The acyl carrier protein from Actinomycetes presented a mixed chemical problem: a helical patch of nonpolar side chains bordered by acidic ones. A partner had to cover the former without stranding the latter away from water. Every structure and binding effect described here was predicted by computation, not measured.

Target sequence: MSDVLTRLAQIISEVVGPDFLLDVEITRETTFSDDLGLESIEFVALADKLRAHYDVDLVGFLADMDIDEIMAMSVGRLADHIEMAAARG

Starting design, an 86-residue minibinder: SLNLLEVLYFVEAIVEEYIAEGGKEEALKKAKKDLQELINQVGTDSAYSRGIRKFIEMVINDIGYIDANRYLEKLRETIASIEANQ

The two are predicted to dock like this:
């Protein structure tokens, strides 16, 4: 759990740029929209990196979520999904 | 049905035009119309295709509120990264 969160935080740093995170702590409760300010393209960039590191299909994961759900999604929620996918695979 | 990389190329062109036209009300209307038409070129048969449609919906939601120049830079970086993995 914490290892996935740590790796996910590193990947997020690559997507938003490490200077952005100087003022932001990533915890399980950190949200992609309100806290990290992710825009639509940054979710795609995140998906690209997640496929490379974890063979996880973030694009498919988001497919049936409302935009409001995606915007409110926490880093912890995504970390749990990654861990579940890894356990199956 | 268009795949993710093909969609990103279209979104790039749409955002470039939006910037070139000054990002004002008429340019915004055209960009949103073009993005809605782009959705129609992506199927609904798989989670992958539906996820691509979701991305385009998110772009429609974002485009009036974003720094379009920074968005375009990130878009080009993402395209390059995906191309490198082909």
């Amino acid at each position: 759990m914490s290892d996935v969160l740590t790796r996910l935080a590193q990947i997020i740093s690559e997507v938003v740029g490490p200077d952005f995170l100087l003022d932001v702590e990533i915890t399980r409760e950190t949200t992609f929209s309100d806290d990290l300010g992710l825009e639509s393209i940054e979710f795609v960039a995140l998906a690209d990196k997640l496929r490379a590191h974890y063979d996880v299909d973030l694009v498919g994961f988001l497919a049936d979520m409302d935009i409001d759900e995606i915007m409110a999604m926490s880093v912890g929620r995504l970390a749990d999904h990654i861990e579940m996918a890894a356990a199956r695979g | 049905s268009l795949n993710l990389l093909e969609v990103l190329y279209f979104v790039e062109a749409i955002v470039e035009e939006y910037i070139a036209e000054g990002g004002k009300e008429e340019a915004l209307k055209k960009a949103k119309k073009d993005l809605q038409e782009l959705i129609n070129q992506v199927g609904t048969d798989s989670a992958y295709s539906r996820g691509i449609r979701k991305f385009i919906e998110m772009v429609i939601n974002d485009i009036g509120y974003i720094d379009a120049n920074r968005y375009l830079e990130k878009l080009r970086e993402t395209i390059a990264s995906i191309e490198a993995n082909q």

The binder initially faced the target mainly with helices 3 and 4, laying Phe55, Met58, Tyr71, Leu75 and Thr78 against the stretch around target Ser40, Ile41 and Val44. Each candidate carried substitutions in the binder and was compared with the incumbent, the best design up to that point.

## Candidate 1: Y48M

The Y48M variant brought neither gain nor loss in predicted binding. In binder helix 3, Tyr48 had only grazed target Val59, whereas methionine packed against it. The closer nonpolar contact apparently offered no net advantage, and tyrosine stayed.

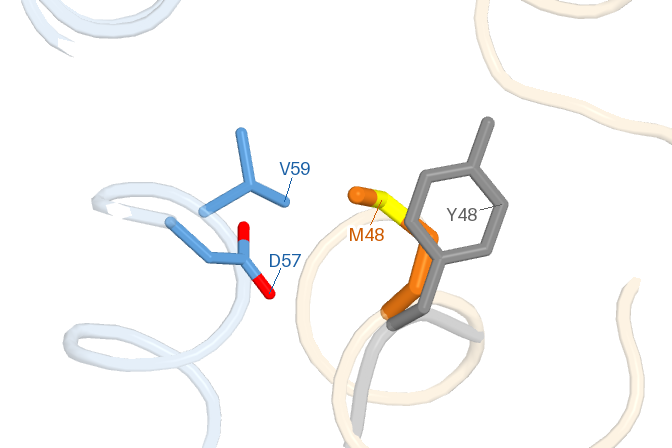
Y48M near target Asp57 and Val59, with the old side chain gray, the new one orange and target residues blue. In every panel, a dashed line is a polar contact in that particular model; a bond that most other predictions lack is treated as absent in the text.

## Candidate 2: K54V/N85G

In the modelled complex, K54V/N85G reduced affinity. Lys54 in binder helix 3 had hydrogen-bonded to the backbone of target Met65 and packed against Ile70; valine, short and lacking a side-chain donor, merely brushed them. Binder Met58 also lost contact with Ile70, and Gly85 in helix 4 gave up a faint contact with target Asp48. The lysine was plausibly the greater loss, although the substitutions were not separated.

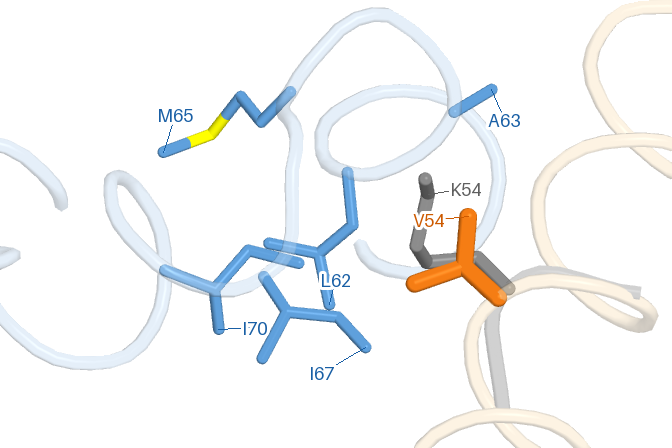
K54V beside target Leu62, Ala63, Met65, Ile67 and Ile70.

## Candidate 3: D62L/Y71P

With D62L/Y71P, the design ranked far below the incumbent as a predicted binder. Asp62 in helix 3 and Tyr71 in helix 4 had both hydrogen-bonded to target Ser40, and the tyrosine had also engaged Glu39 and Ile41. Neither replacement could supply those bonds, and proline may have distorted its helix. No reliable bound arrangement emerged to test these explanations.

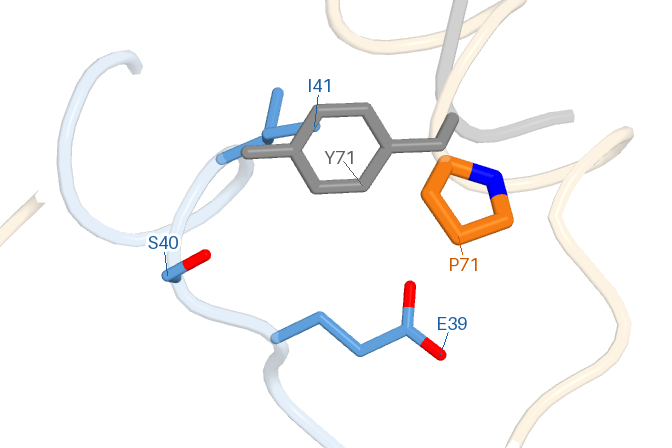
Y71P with target Glu39, Ser40 and Ile41.

## Candidate 4: K54L/D62K

Predicted affinity fell sharply with K54L/D62K, and again the binder could not be placed with confidence. Leucine removed the donor to the target's Met65 backbone, while lysine replaced the acceptor facing Ser40 with a positive charge. Either could have been responsible.

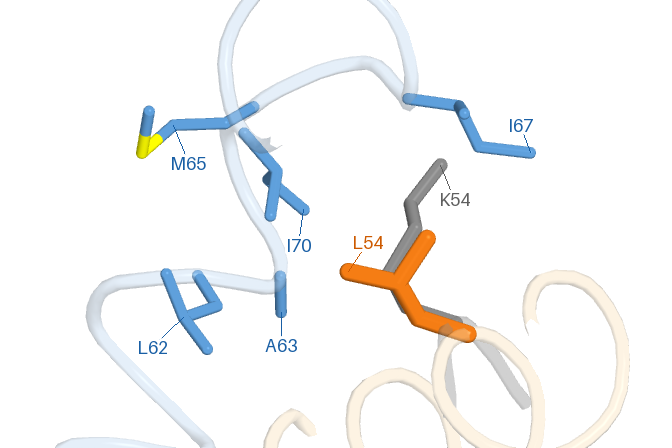
K54L near target Leu62, Ala63, Met65, Ile67 and Ile70.

## Candidate 5: A13P/D45E

The A13P/D45E variant was a keeper, predicted to bind better, and became the incumbent. Neither binder position 13, in helix 1, nor position 45, in a loop, touched the target consistently before or after. The contacts did not explain the gain.

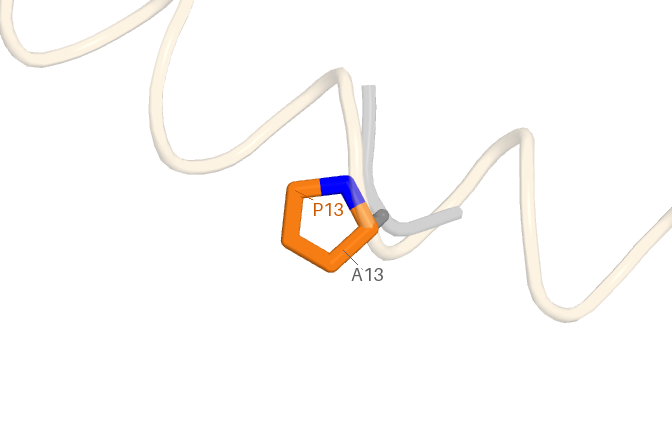
A13P, with no target residue close enough to be drawn.

## Candidate 6: V59R

V59R was an affinity-reducing change in the computed complex. At this position in binder helix 3, valine and arginine alike only skimmed target Ser40. Arginine found no acidic partner and may have disturbed the binder's own packing, but the contacts left the cause open.

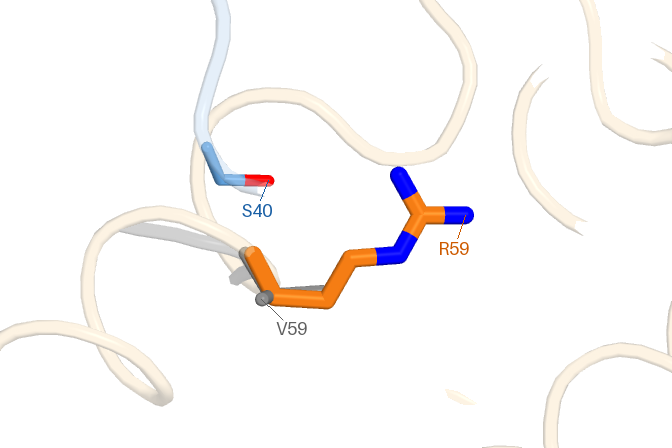
V59R near target Ser40.

## Candidate 7: D62E

With D62E, predicted binding rose above that of the incumbent, and the substitution was carried forward. Binder Glu62 kept aspartate's hydrogen bonds to the side chain and backbone of target Ser40 and added packing against that residue. The extra methylene probably gave a closer fit while preserving the carboxylate, a natural acceptor for the exposed donors at the start of a helix.

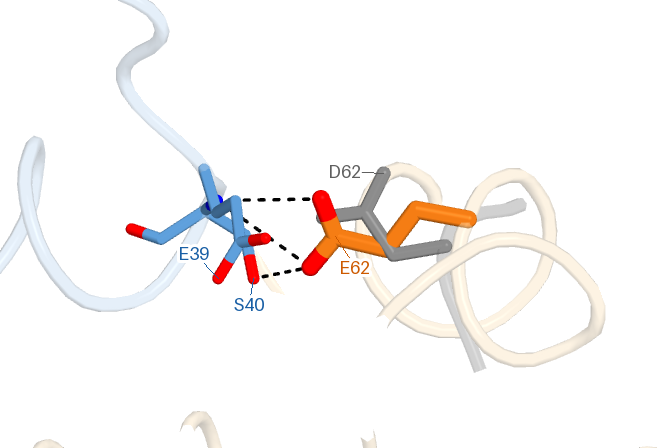
D62E beside target Glu39 and Ser40.

## Candidate 8: E21L/N85S

E21L/N85S roughly retained the incumbent's predicted affinity and was not adopted. Binder position 21, in helix 1, made no lasting target contact with either residue. Asn85, which in this incumbent hydrogen-bonded to target Asp48, became a serine that lightly touched Asp48 and Arg51. That peripheral bond appeared dispensable.

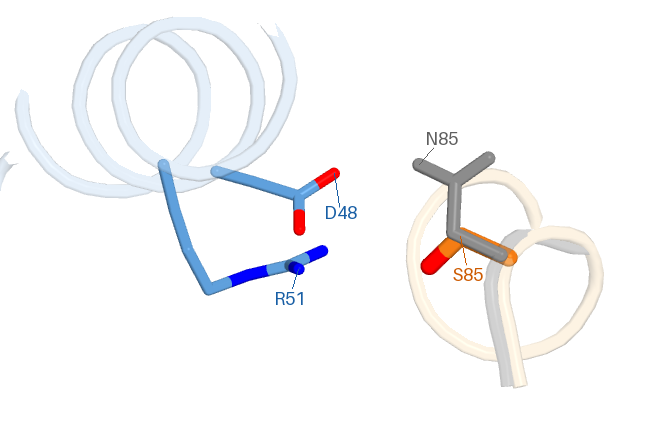
N85S near target Asp48 and Arg51.

## Candidate 9: L8F

The L8F variant was dropped, with far weaker predicted binding. Leu8 in binder helix 1 had been only just touching target Ile41 and Val44, and phenylalanine packed against both. However, binder Phe55 lost its contact with Ile41, Ala47 its contact with target Gly60, and Asn85 its bond to Asp48. The ring seemed to win local contact by displacing the surrounding interface.

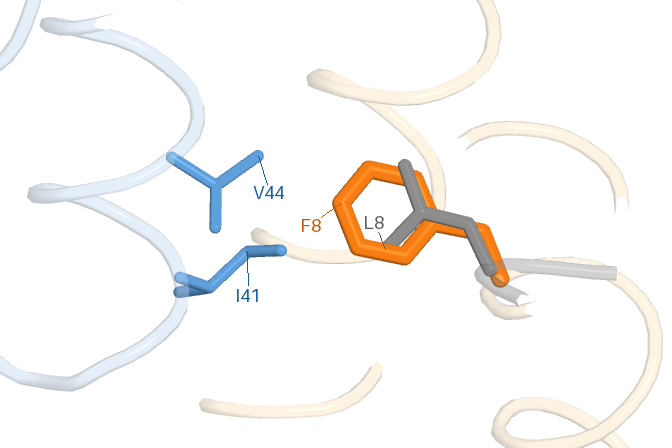
L8F beside target Ile41 and Val44.

## Candidate 10: L4Y/E62D

For the modelled complex, L4Y/E62D was strongly affinity-reducing. Tyr4 in binder helix 1 kept leucine's contact with target Val44 and reached Val59. Asp62 retained the hydrogen bonds to Ser40 but not the packing. Binder Ala47 and Tyr71 also lost contact with target Gly60 and Glu39, respectively. Undoing the favorable glutamate probably accounted for part of the decline.

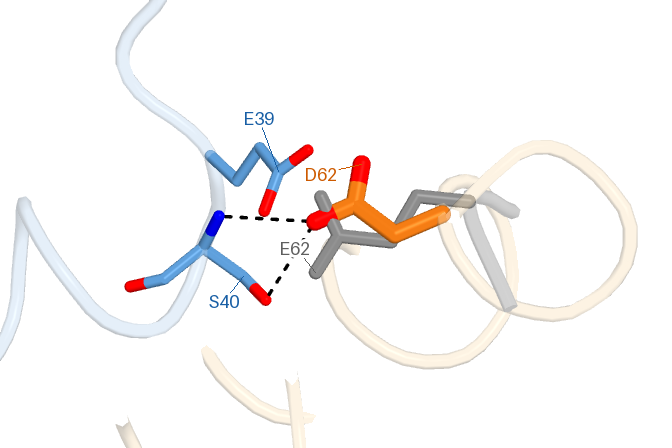
E62D beside target Glu39 and Ser40.

## Candidate 11: F10E

With F10E, the design was expected to bind about as well as the incumbent, which stayed in place. Neither residue at this position in binder helix 1 held a target contact, consistent with tolerance of so large a chemical change.

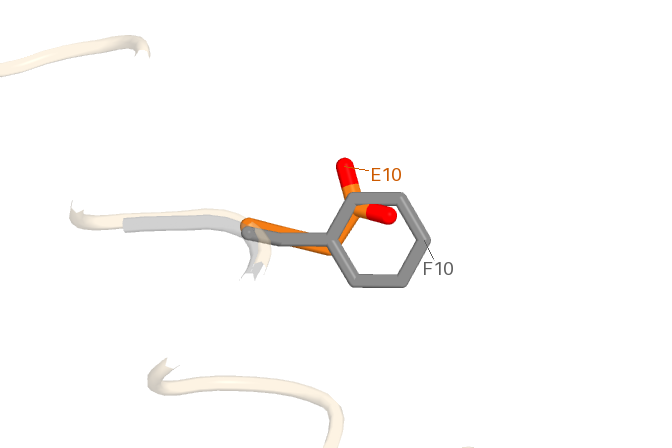
F10E, with no target residue within drawing range.

## Candidate 12: L4Y

Predicted affinity diminished with L4Y alone. Tyrosine again added target Val59 to leucine's contact with Val44, so the contacts offered no evident cause; the larger ring may have fitted less comfortably. The decline was milder than with L4Y/E62D, supporting a separate contribution from binder Glu62.

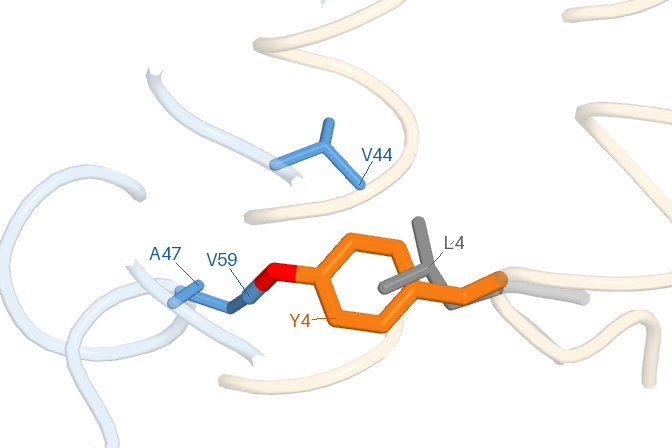
L4Y near target Val44, Ala47 and Val59.

## Candidate 13: A47G/K74I

The A47G/K74I variant was predicted to bind worse and was set aside. In binder helix 4, Ile74 preserved lysine's packing against target Ile41 and Glu42 but forfeited salt bridges to Glu39 and Glu42. In helix 3, glycine loosened alanine's contact with target Gly60. Binder Asn85 also lost its bond to Asp48. A new salt bridge from binder Arg70 to Glu42 apparently did not make up for these losses.

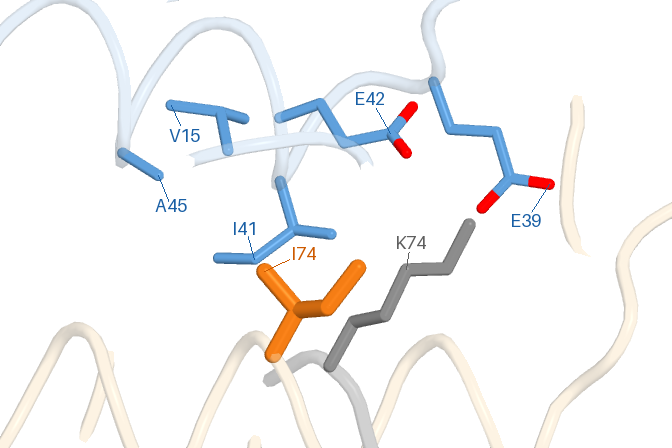
K74I among target Val15, Glu39, Ile41, Glu42 and Ala45.

## Candidate 14: L4Y/L75F

L4Y/L75F greatly reduced the computed affinity. Binder Tyr4 now packed against target Val44, Asp48 and Val59 and hydrogen-bonded to Asp48 and Arg51. Phe75 in helix 4 touched Ile41, as leucine had. Binder Leu8 gained contact with Ile41, but Phe55 lost it, and Ala47 left target Gly60. The result was poorer than for L4Y alone, suggesting that a second ring crowded the region around Ile41.

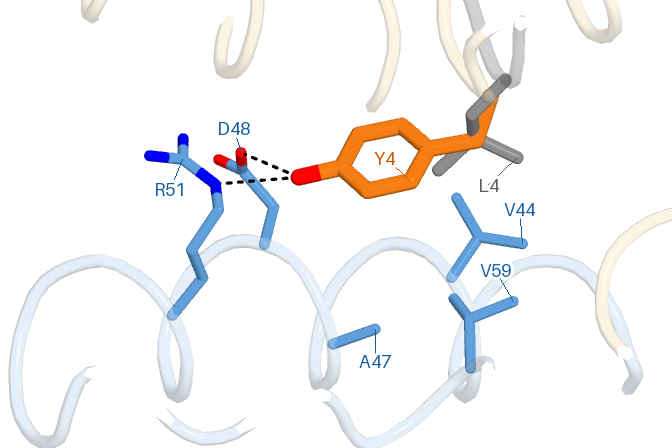
L4Y near target Val44, Ala47, Asp48, Arg51 and Val59.

## Candidate 15: R50Y/Y71M

With R50Y/Y71M, predicted binding ranked far below the incumbent's. Arg50 in binder helix 3 had formed a salt bridge with target Asp64; tyrosine only grazed Ala63. Met71 brushed Ile41, giving up tyrosine's packing against Glu39 and Ile41 and its bond to Ser40. Binder Leu8 gained contact with Val44, while Ala47 and Thr78 lost Gly60 and Ile41, respectively. Removing two polar anchors was a plausible cause, though their shares were unresolved.

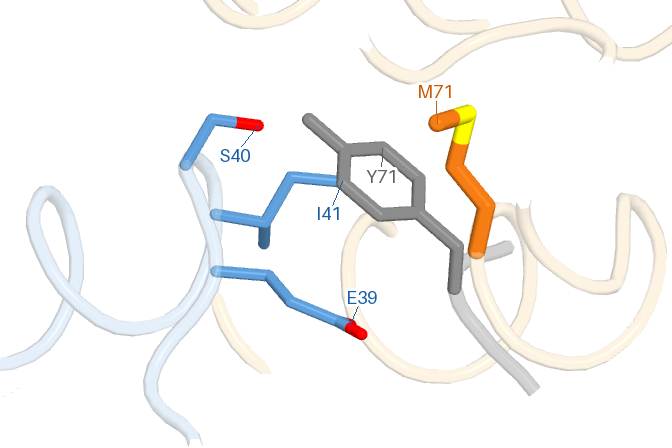
Y71M beside target Glu39, Ser40 and Ile41.

## Candidate 16: Y48H/N85S

Y48H/N85S improved predicted affinity and became the incumbent. Binder Tyr48 had by now packed against target Val59; histidine kept that contact and both packed against and hydrogen-bonded to Asp57. Ser85 exchanged asparagine's bond to target Asp48 for one to Arg51. A compact ring bearing a donor plausibly suited a valine flanked by an acid, but neither substitution was tested alone.

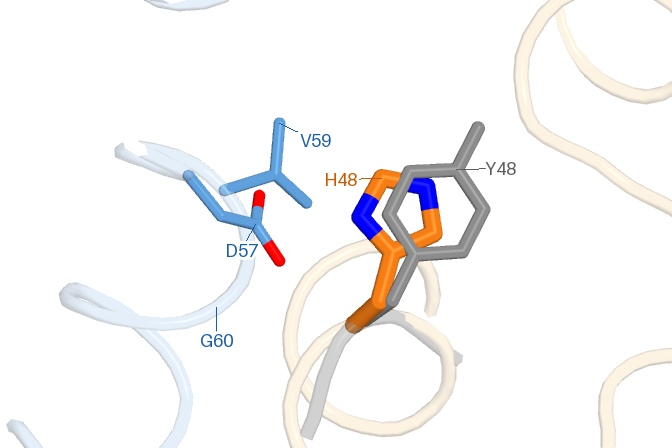
Y48H near target Asp57, Val59 and Gly60.

## Candidate 17: N61Y/I66V

The N61Y/I66V variant left predicted binding about level and was not kept. Tyr61 in binder helix 3 packed against target Ile67, which asparagine had scarcely reached, and Val66 in the following loop preserved isoleucine's contact with Glu39. The added contact brought no evident net benefit.

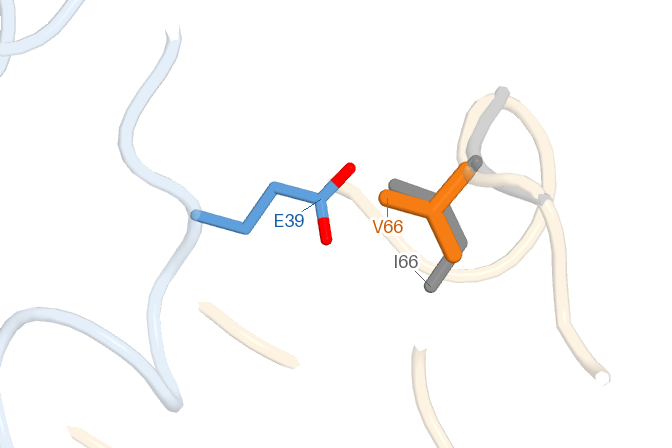
I66V beside target Glu39.

## The resulting design

The best design was candidate 16, carrying A13P/D45E/Y48H/D62E/N85S. It was predicted to bind far better than the starting design, with a confidently modelled interface.

Final sequence: SLNLLEVLYFVEPIVEEYIAEGGKEEALKKAKKDLQELINQVGTESAHSRGIRKFIEMVINEIGYIDANRYLEKLRETIASIEASQ

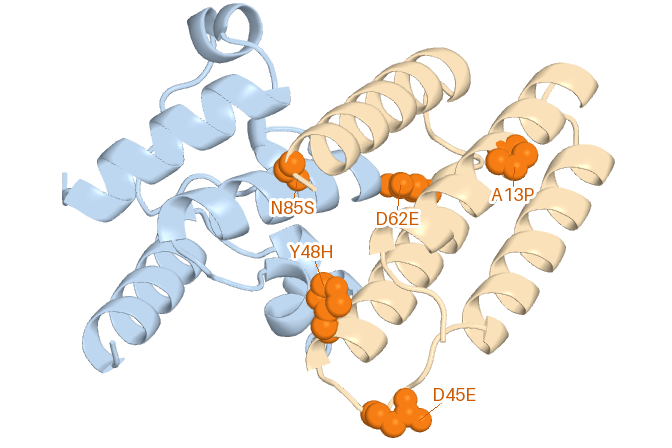
The final complex, with the target pale blue, the binder pale orange and side chains that differ from the start as orange spheres.

## What the predictions favored

At the center, the predictions favored a close nonpolar fit: binder Phe55, Leu75 and Thr78 around target Ile41, Leu4 against Val44, and Met58 against Phe43, Ile67 and Ile70. Target Ser40 was best served by a carboxylate at binder position 62, glutamate in preference to aspartate, alongside the hydroxyl of Tyr71.

At the rim, the preferred designs kept long, positive side chains: binder Arg50 for target Asp64, Lys74 for Glu39 and Glu42, and Lys54 for the Met65 backbone. Small Ala47 lay against target Gly60, while His48 and Ser85 offered hydrogen bonds to Asp57 and Arg51. Support for these residues came from paired substitutions and was less specific.

The predictions disfavored aromatic enlargement at binder positions 4 and 8, and probably 75, as well as arginine at 59 and removal of the polar anchors. Additional contact was no guarantee of better predicted binding, particularly when it displaced contacts already in place.